# Fitting an antibody to a Corynebacterium MGS-like domain

The surface covered by this antibody variable fragment is a patch of helices and adjoining loops on an MGS-like domain-containing protein from Corynebacterium. It mixes charged side chains with aromatic and small nonpolar ones. All structures and binding effects described here are computed estimates that await experimental confirmation.

Target sequence: MAPRAVTKAVKEFQHAAKFDSGLERAFRMVVAAYPRQEHRIGSGTTAVTLYKLGLIDATKALTDLGWQVDRHLNS

Starting heavy and light chains: VH: QVQLQHSGGGLEQPGGSLRISCAASGFTVSSYSMSWVRQAPGKGLQWVSTIYKWGDSTHYADSVRGRFTVSRDTSKNMVYLQMNSLRVEDTALYYCVKFNHDDSFWGQGTLVTVSS VL: DIQMTQSPATLSVSPGETVTLSCRASQSISSYLAWYRHKAGQAPMILVSGASNRASGAPARFSGSGYGTEFTLTITSLQSEDFAVYYCLQERSYHRTFGQGTKVEVK

Folding the sequences together gives this model.
């Protein structure tokens, strides 16, 4: 994954988090549970947002981009 | 310079409890995910637990889930592993590890022995 | 959890030989794979990160390759300090998993 794609995804995630107070917590729950899918983020607006951002797939599993976003935020 | 110093190892009986500790210098423990890795005699390396950077998430290998608790004390720059309901198979050299993207820092390990 | 399987379990070789160690993941881990050398009495030493990036301080004789589920570590011209146990580690999750190890021993 190119560094610019990761940086752009981080900015989009941070921007979306301003308008969805649960987004950051939901993302952290997905990251923390992977490779298991025993997180409880539901199927509502927060999950749809993470999916549209490319951070989870249709099964709500953490994507490679999502992992790279988390690693960037932890760097 | 990153350093990880262990303390708190020793001998316990099955069913007993023990807390091991890792003192960090050269970085702030709350800014990074921190892990415990162990090696039983004659066995390979086994990941045990991780405390996530944000402090609201901890993770455990199945063999220790429900018995071990990882935690940290940011004021002392310490990471802890509380080990309850100890079993003989928990006997191992326990390492505190800081995993980075392209390297890792390991303590020298502390020995935990569980025997009747 | 993502299971990591190493082969061979043991490799008997002479100094100066070139060897290749294998590691397989139970599901794709992309390039999030590290290799470690573990000598008795010492902490494990990282050799390769990101499947193919030689770690700072690792000798040039170590190289890694692979993507997805299949990974290799190649050691050219084995030195005396290379007779040790080697582990692969997946880093695609915080539930990190080591392979069971490959012991490289003198013939």
């Amino acid at each position: 994954m190119a560094p610019r794609a990761v940086t752009k995804a981080v900015k989009e995630f941070q921007h979306a988090a301003k308008f969805d107070s649960g987004l950051e917590r939901a993302f952290r729950m997905v990251v923390a549970a992977y490779p298991r899918q025993e997180h409880r983020i539901g199927s509502g607006t927060t999950a749809v947002t993470l999916y549209k951002l490319g951070l989870i797939d249709a099964t709500k599993a953490l994507t490679d981009l999502g992992w790279q976003v988390d690693r960037h935020l932890n760097s | 310079q990153v350093q990880l110093q262990h303390s708190g190892g020793g001998l316990e009986q099955p069913g007993g409890s023990l807390r091991i500790s890792c003192a960090a210098s050269g970085f702030t423990v709350s800014s990074y995910s921190m892990s415990w890795v162990r090696q039983a005699p004659g066995k390979g390396l086994q990941w045990v637990s991780t405390i996530y950077k944000w402090g609201d998430s901890t993770h455990y290998a199945d063999s220790v889930r429900g018995r071990f608790t990882v935690s940290r004390d940011t004021s002392k720059n310490m990471v802890y592993l509380q080990m309850n309901s100890l079993r003989v198979e928990d006997t191992a050299l326990y390492y505190c590890v800081k995993f980075n993207h392209d390297d890792s820092f390991w303590g020298q390990g502390t020995l935990v022995t569980v025997s009747s | 959890d993502i299971q990591m399987t190493q082969s061979p379990a043991t490799l008997s070789v002479s100094p100066g030989e070139t060897v290749t160690l294998s590691c397989r993941a139970s599901q794709s881990i992309s390039s999030y794979l590290a290799w470690y050398r573990h000598k008795a009495g010492q902490a494990p030493m990282i050799l390769v990160s990101g499947a193919s990036n030689r770690a700072s301080g690792a000798p040039a004789r170590f190289s890694g390759s692979g993507y997805g589920t299949e990974f290799t570590l190649t050691i050219t011209s084995l030195q005396s300090e290379d007779f040790a146990v080697y582990y692969c580690l997946q880093e695609r999750s915080y539930h990190r998993t080591f392979g069971q190890g490959t012991k490289v021993e003198v013939k």

Residues are numbered sequentially along each chain, without an antibody numbering scheme. Each round is compared with the baseline, the best design up to that point.

## Round 1: Light position 92

For binding to the target, mutating light arginine 92 to threonine is predicted to be very harmful. From the third light-chain binding loop, CDR-L3, the arginine lies against target Tyr34 and Trp67, forms a salt bridge with Asp64, and hydrogen-bonds to the backbone of Leu62 and Thr63. The variant has no reliable binding pose, probably because threonine lacks both the reach and the charge.

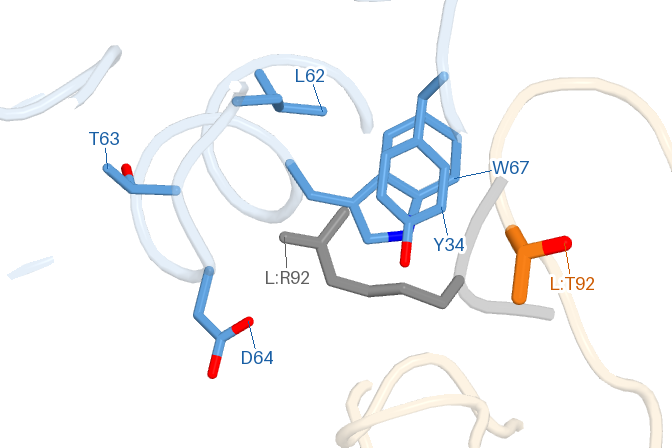
Light arginine 92 (old side chain, gray) to threonine (new, orange), with target Tyr34, Leu62, Thr63, Asp64 and Trp67 in blue. In every panel, a dashed line is a polar contact in that particular model; the text follows the consensus of the predictions, so the two can differ.

## Round 2: Light position 92

When light arginine 92 is changed to valine, the modelled complex is much weaker. Again, no dependable pose emerges. Valine resembles threonine in shape but is wholly nonpolar, so extra hydrophobicity apparently cannot replace a long side chain that pairs with target Asp64.

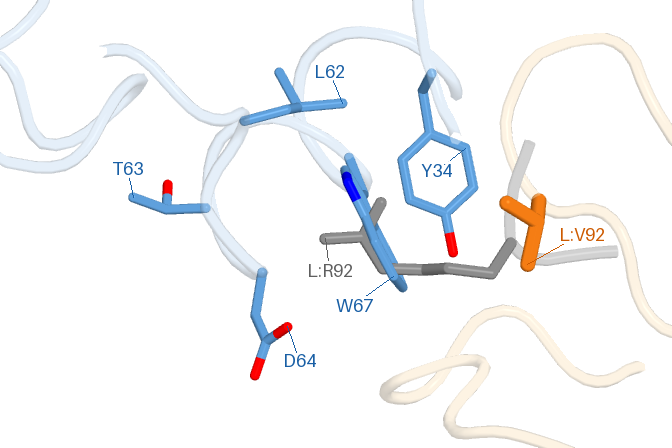
Light arginine 92 to valine, with target Tyr34, Asp64 and Trp67.

## Round 3: Heavy position 57

The model suggests that heavy serine 57 to glycine leaves affinity about where it was. Neither residue makes a lasting contact with the target from this spot in CDR-H2, so removing the side chain plausibly costs little. The baseline keeps serine.

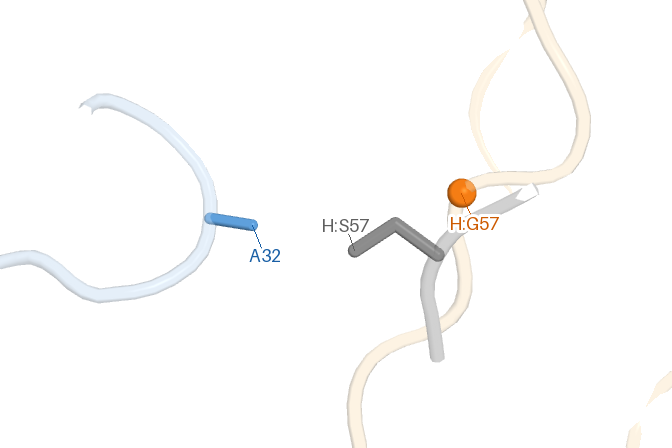
Heavy serine 57 to glycine, with target Ala32.

## Round 4: Light position 94

Mutating light tyrosine 94 to tryptophan is predicted to do severe harm to binding. This CDR-L3 tyrosine rests against target Val31, Trp67 and Asp70, and hydrogen-bonds to the aspartate. With tryptophan, the antibody cannot be placed with confidence. The broader ring may fit poorly and offer no hydrogen-bond donor in the right place.

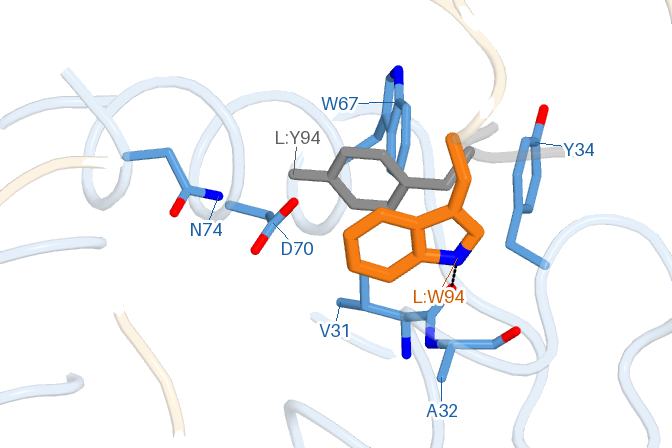
Light tyrosine 94 to tryptophan, with target Val31, Trp67 and Asp70.

## Round 5: Heavy position 101

When heavy histidine 101 to aspartate is introduced, the predicted complex is tighter. The histidine, in CDR-H3, touches target Arg71 and Ser75 and hydrogen-bonds to Arg71, including its backbone. Aspartate only grazes Arg71, so direct contacts do not explain the gain. A negative charge near the positive arginine may be worth more than the bonds given up. Heavy Asp101 joins the baseline.

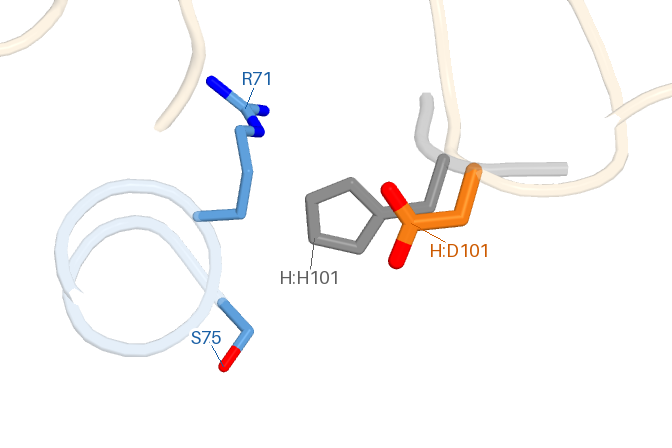
Heavy histidine 101 to aspartate, with target Arg71 and Ser75.

## Round 6: Light position 30

The model suggests that light serine 30 to aspartate leaves affinity far lower than before. The serine, in CDR-L1, hydrogen-bonds to target Asp64, whereas the variant has no trustworthy pose. Replacing a hydroxyl with a carboxylate probably sets two negative charges against each other. The same amino acid that suits the neighborhood of target Arg71 meets the opposite environment here.

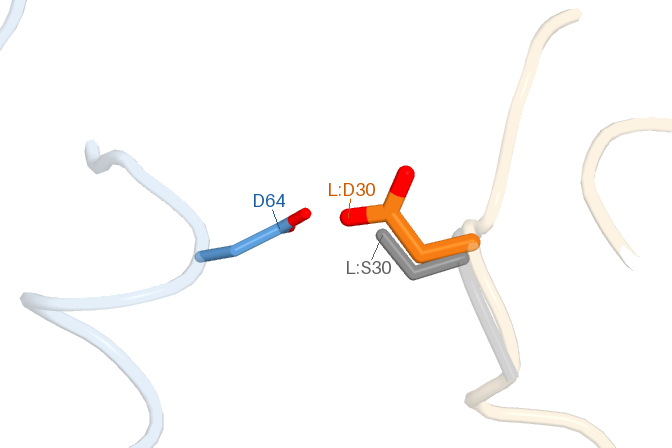
Light serine 30 to aspartate, overlaid on the earlier pose, with target Asp64.

## Round 7: Light position 92

On the updated baseline, light arginine 92 to threonine is again predicted to be very harmful. No reliable pose remains once the arginine's links to target Tyr34, Asp64 and Trp67 are removed. Heavy Asp101 evidently cannot compensate.

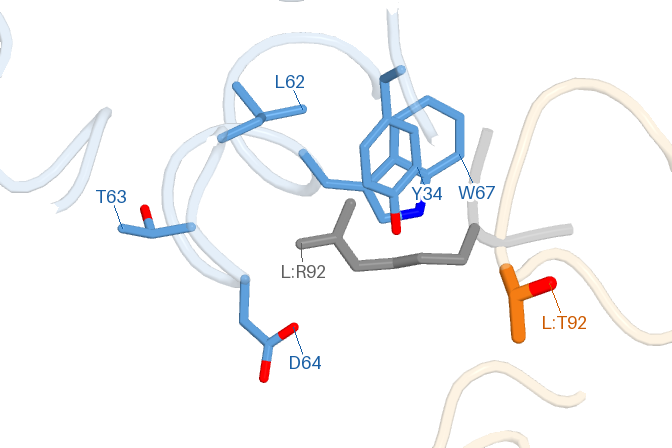
Light arginine 92 to threonine, with target Tyr34, Asp64 and Trp67.

## Round 8: Heavy position 59

With heavy histidine 59 changed to leucine, the modelled complex is tighter. Both CDR-H2 side chains lie against target Ala32, so the likely difference is the quality of that contact. Alanine's methyl group offers a polar ring no hydrogen bond, but makes a natural partner for nonpolar leucine. Heavy Leu59 is carried forward.

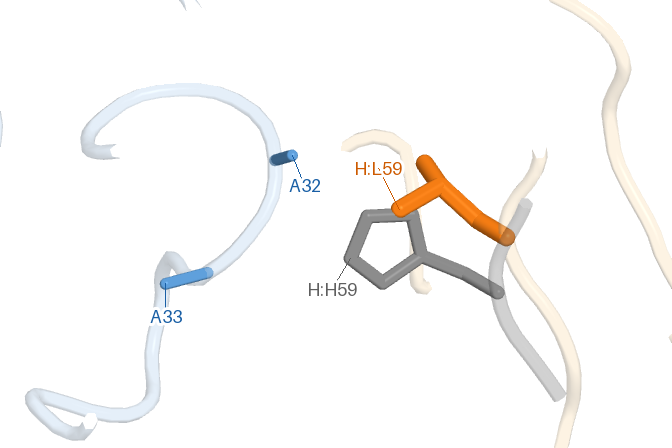
Heavy histidine 59 to leucine, with target Ala32 and Ala33.

## Round 9: Heavy position 56 and light position 94

The model suggests that heavy aspartate 56 to glutamate, together with light tyrosine 94 to arginine, leaves affinity higher than before. Heavy position 56, in CDR-H2, has no persistent target contact in either form. Light Arg94 preserves the tyrosine's packing with target Val31 and Trp67 and replaces the hydrogen bond to Asp70 with a salt bridge. Elsewhere, heavy Tyr52 gains contact with target Asn74, and heavy Trp54 with target Phe13 and Glu24.

The salt bridge is an attractive explanation, but this round cannot divide the credit between the mutations. Both enter the baseline.

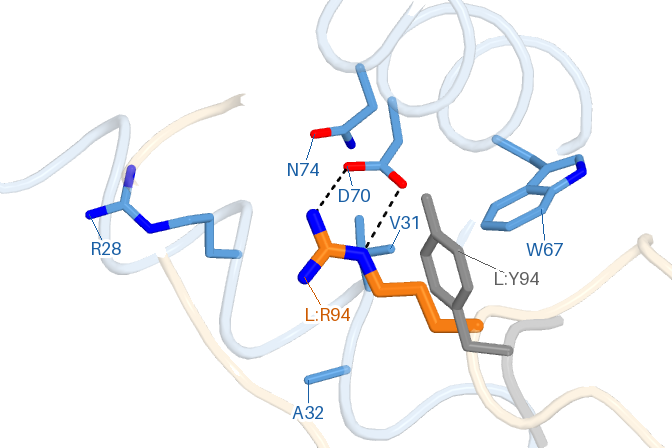
Light tyrosine 94 to arginine, with target Val31, Trp67 and Asp70.

## Round 10: Light position 94

For binding, light arginine 94 to lysine is predicted to be a major setback. Lysine still touches target Val31 and Trp67 and still pairs with Asp70. The losses appear elsewhere, in the hydrogen bonds from light Tyr32 to target Gln68 and from light His95 to the target's Ala32 backbone. Positive charge alone therefore seems insufficient. Arginine's flat guanidinium group may help seat the surrounding loops in a way that lysine's compact amine cannot.

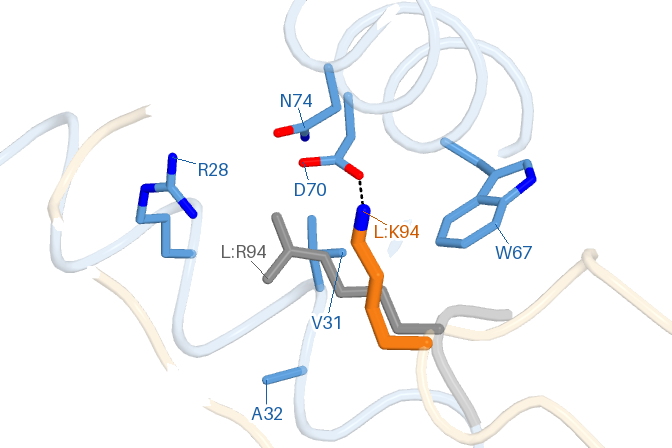
Light arginine 94 to lysine, with target Val31, Ala32, Trp67 and Asp70.

## Round 11: Heavy position 33 and light position 94

When heavy serine 33 to glycine and light arginine 94 to serine are introduced together, the computed complex is much weaker. Heavy Ser33, in CDR-H1, only brushes target Asn74, while light Arg94 engages target Val31, Trp67 and Asp70. The variant has no dependable pose. Shortening the arginine is a likely cause, although glycine could also loosen the heavy-chain loop.

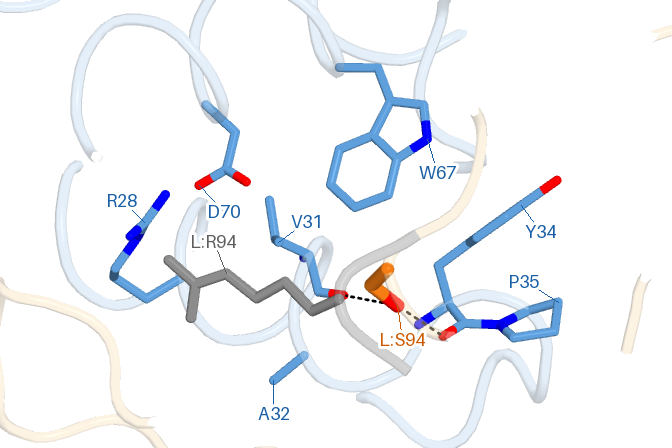
Light arginine 94 to serine, with target Val31, Trp67 and Asp70.

## Round 12: Light position 92

The model suggests that light arginine 92 to serine sharply lowers affinity. In this baseline, the arginine packs with target Tyr34 and Trp67 and pairs with Asp64. Serine yields no convincing pose, presumably because a small, neutral side chain can perform neither job.

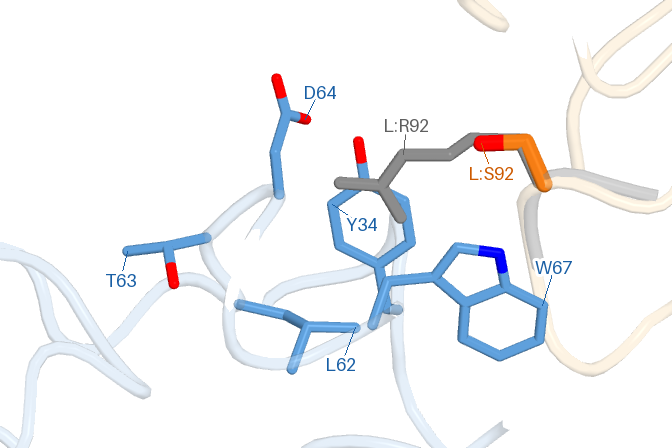
Light arginine 92 to serine, overlaid on the earlier pose, with target Tyr34, Asp64 and Trp67.

## Round 13: Heavy position 33

Mutating heavy serine 33 to lysine is predicted to be very harmful to binding. Both residues make only glancing contact with target Asn74, so the contacts leave the loss unexplained. Lysine's bulk or charge may be hard to accommodate. A position with little direct contact is not necessarily free to vary.

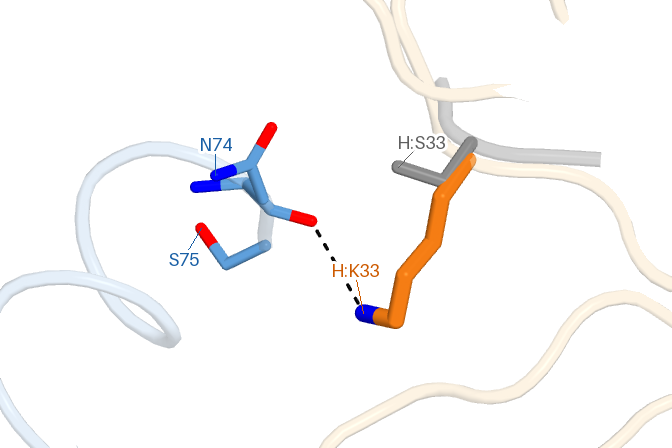
Heavy serine 33 to lysine, with target Asn74 and Ser75.

## Round 14: Light position 92

When light arginine 92 becomes tyrosine, the predicted complex is far weaker, and its pose is uncertain. Tyrosine is large and could in principle pack with target Tyr34 and Trp67, but it cannot form the salt bridge to Asp64. Alongside the smaller substitutions, this suggests that the site needs arginine's combination of reach, flexibility and charge.

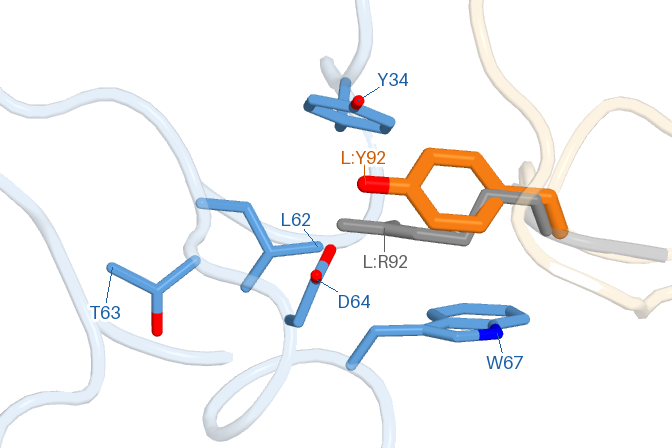
Light arginine 92 to tyrosine, overlaid on the earlier pose, with target Tyr34, Asp64 and Trp67.

## Round 15: Heavy position 33 and light position 94

The model suggests that heavy serine 33 to histidine, combined with light arginine 94 to aspartate, leaves affinity far lower than before. No reliable pose is found. Aspartate would put a negative charge where arginine pairs with target Asp70, while histidine adds bulk near target Asn74. Both positions have been sensitive to single mutations, so either change could contribute.

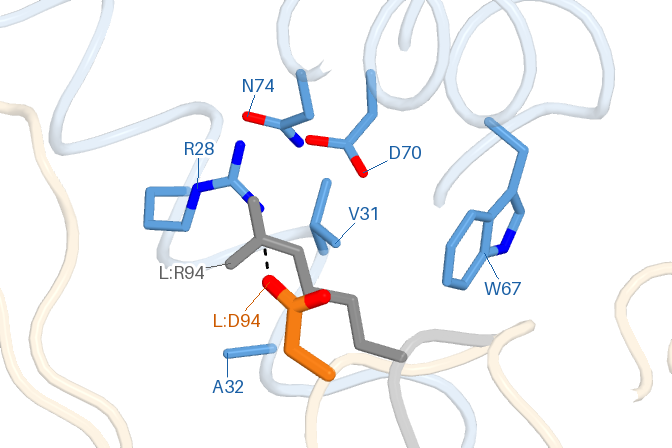
Light arginine 94 to aspartate, with target Val31, Trp67 and Asp70.

## Round 16: Light position 93

For binding, light serine 93 to tyrosine is predicted to be severely damaging. The serine sits between light Arg92 and Arg94 and touches target Tyr34. With tyrosine, the pose becomes uncertain. A large ring may crowd the target or displace the neighboring arginines.

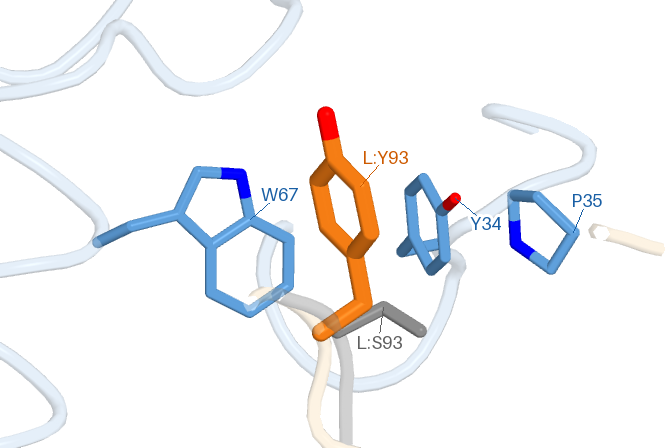
Light serine 93 to tyrosine, with target Tyr34, Pro35 and Trp67.

## Round 17: Heavy position 53 and light position 94

When heavy lysine 53 to leucine and light arginine 94 to valine are introduced, the modelled complex is much weaker. The CDR-H2 lysine lies against target Asn74 and hydrogen-bonds to the Ser75 backbone, while the arginine pairs with target Asp70. Neither nonpolar side chain can make those polar bonds, which may explain why no credible pose emerges. Their separate effects are unknown.

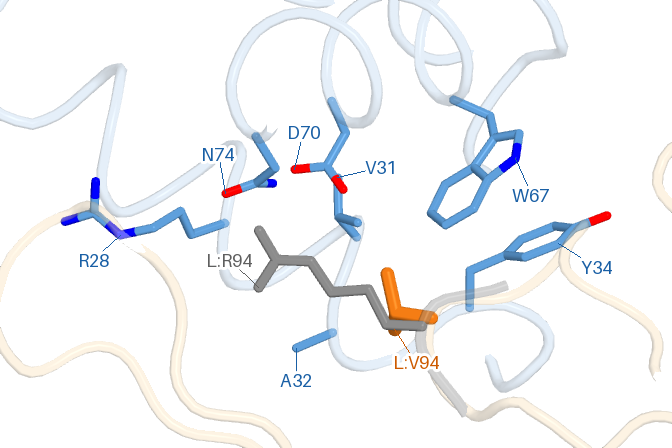
Light arginine 94 to valine, overlaid on the earlier pose, with target Val31, Trp67 and Asp70.

## The resulting design

The best design is the baseline established in round 9, carrying heavy Glu56, Leu59 and Asp101 with light Arg94. Its interface is modelled with confidence, and it is predicted to bind far better than the starting antibody.

Final sequences: VH: QVQLQHSGGGLEQPGGSLRISCAASGFTVSSYSMSWVRQAPGKGLQWVSTIYKWGESTLYADSVRGRFTVSRDTSKNMVYLQMNSLRVEDTALYYCVKFNDDDSFWGQGTLVTVSS VL: DIQMTQSPATLSVSPGETVTLSCRASQSISSYLAWYRHKAGQAPMILVSGASNRASGAPARFSGSGYGTEFTLTITSLQSEDFAVYYCLQERSRHRTFGQGTKVEVK

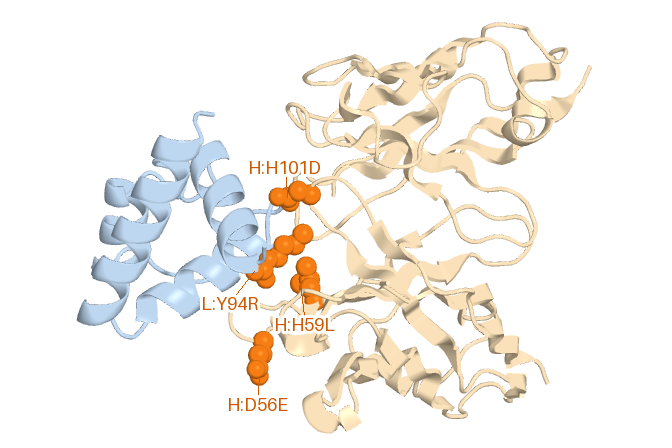
The whole final complex, with the target pale blue, the antibody pale orange and side chains that differ from the start as orange spheres.

## What the target asks of a binder

The predictions favor an interface centered on CDR-L3, where light Arg92 and Arg94 both pack against target Trp67 and pair with Asp64 and Asp70, respectively. Light position 92 accepts none of the replacements tried. Light position 94 also accommodates tyrosine, suggesting a need for a long side chain with a flat end and a well-placed hydrogen-bond donor.

On the heavy chain, the predictions favor nonpolar Leu59 against target Ala32 and acidic Asp101, which forms a salt bridge with target Arg71 in the final model. Heavy Trp54 covers target Phe13, Glu24, Phe27, Arg28 and Leu73. Light Tyr32 meets target Trp67, Gln68 and Arg71, while heavy Asp62 and light Asp1 pair with target Arg36. These supporting residues seem worth keeping, although their individual importance is untested.

The changes to avoid, on the computed evidence, are replacing light Arg92, putting lysine or tryptophan at light position 94, placing an acid at light position 30, and swapping the small serines at light 93 and heavy 33 for large side chains. Throughout, the predictions favor matching the target's local charge with a side chain that also has the shape to fit.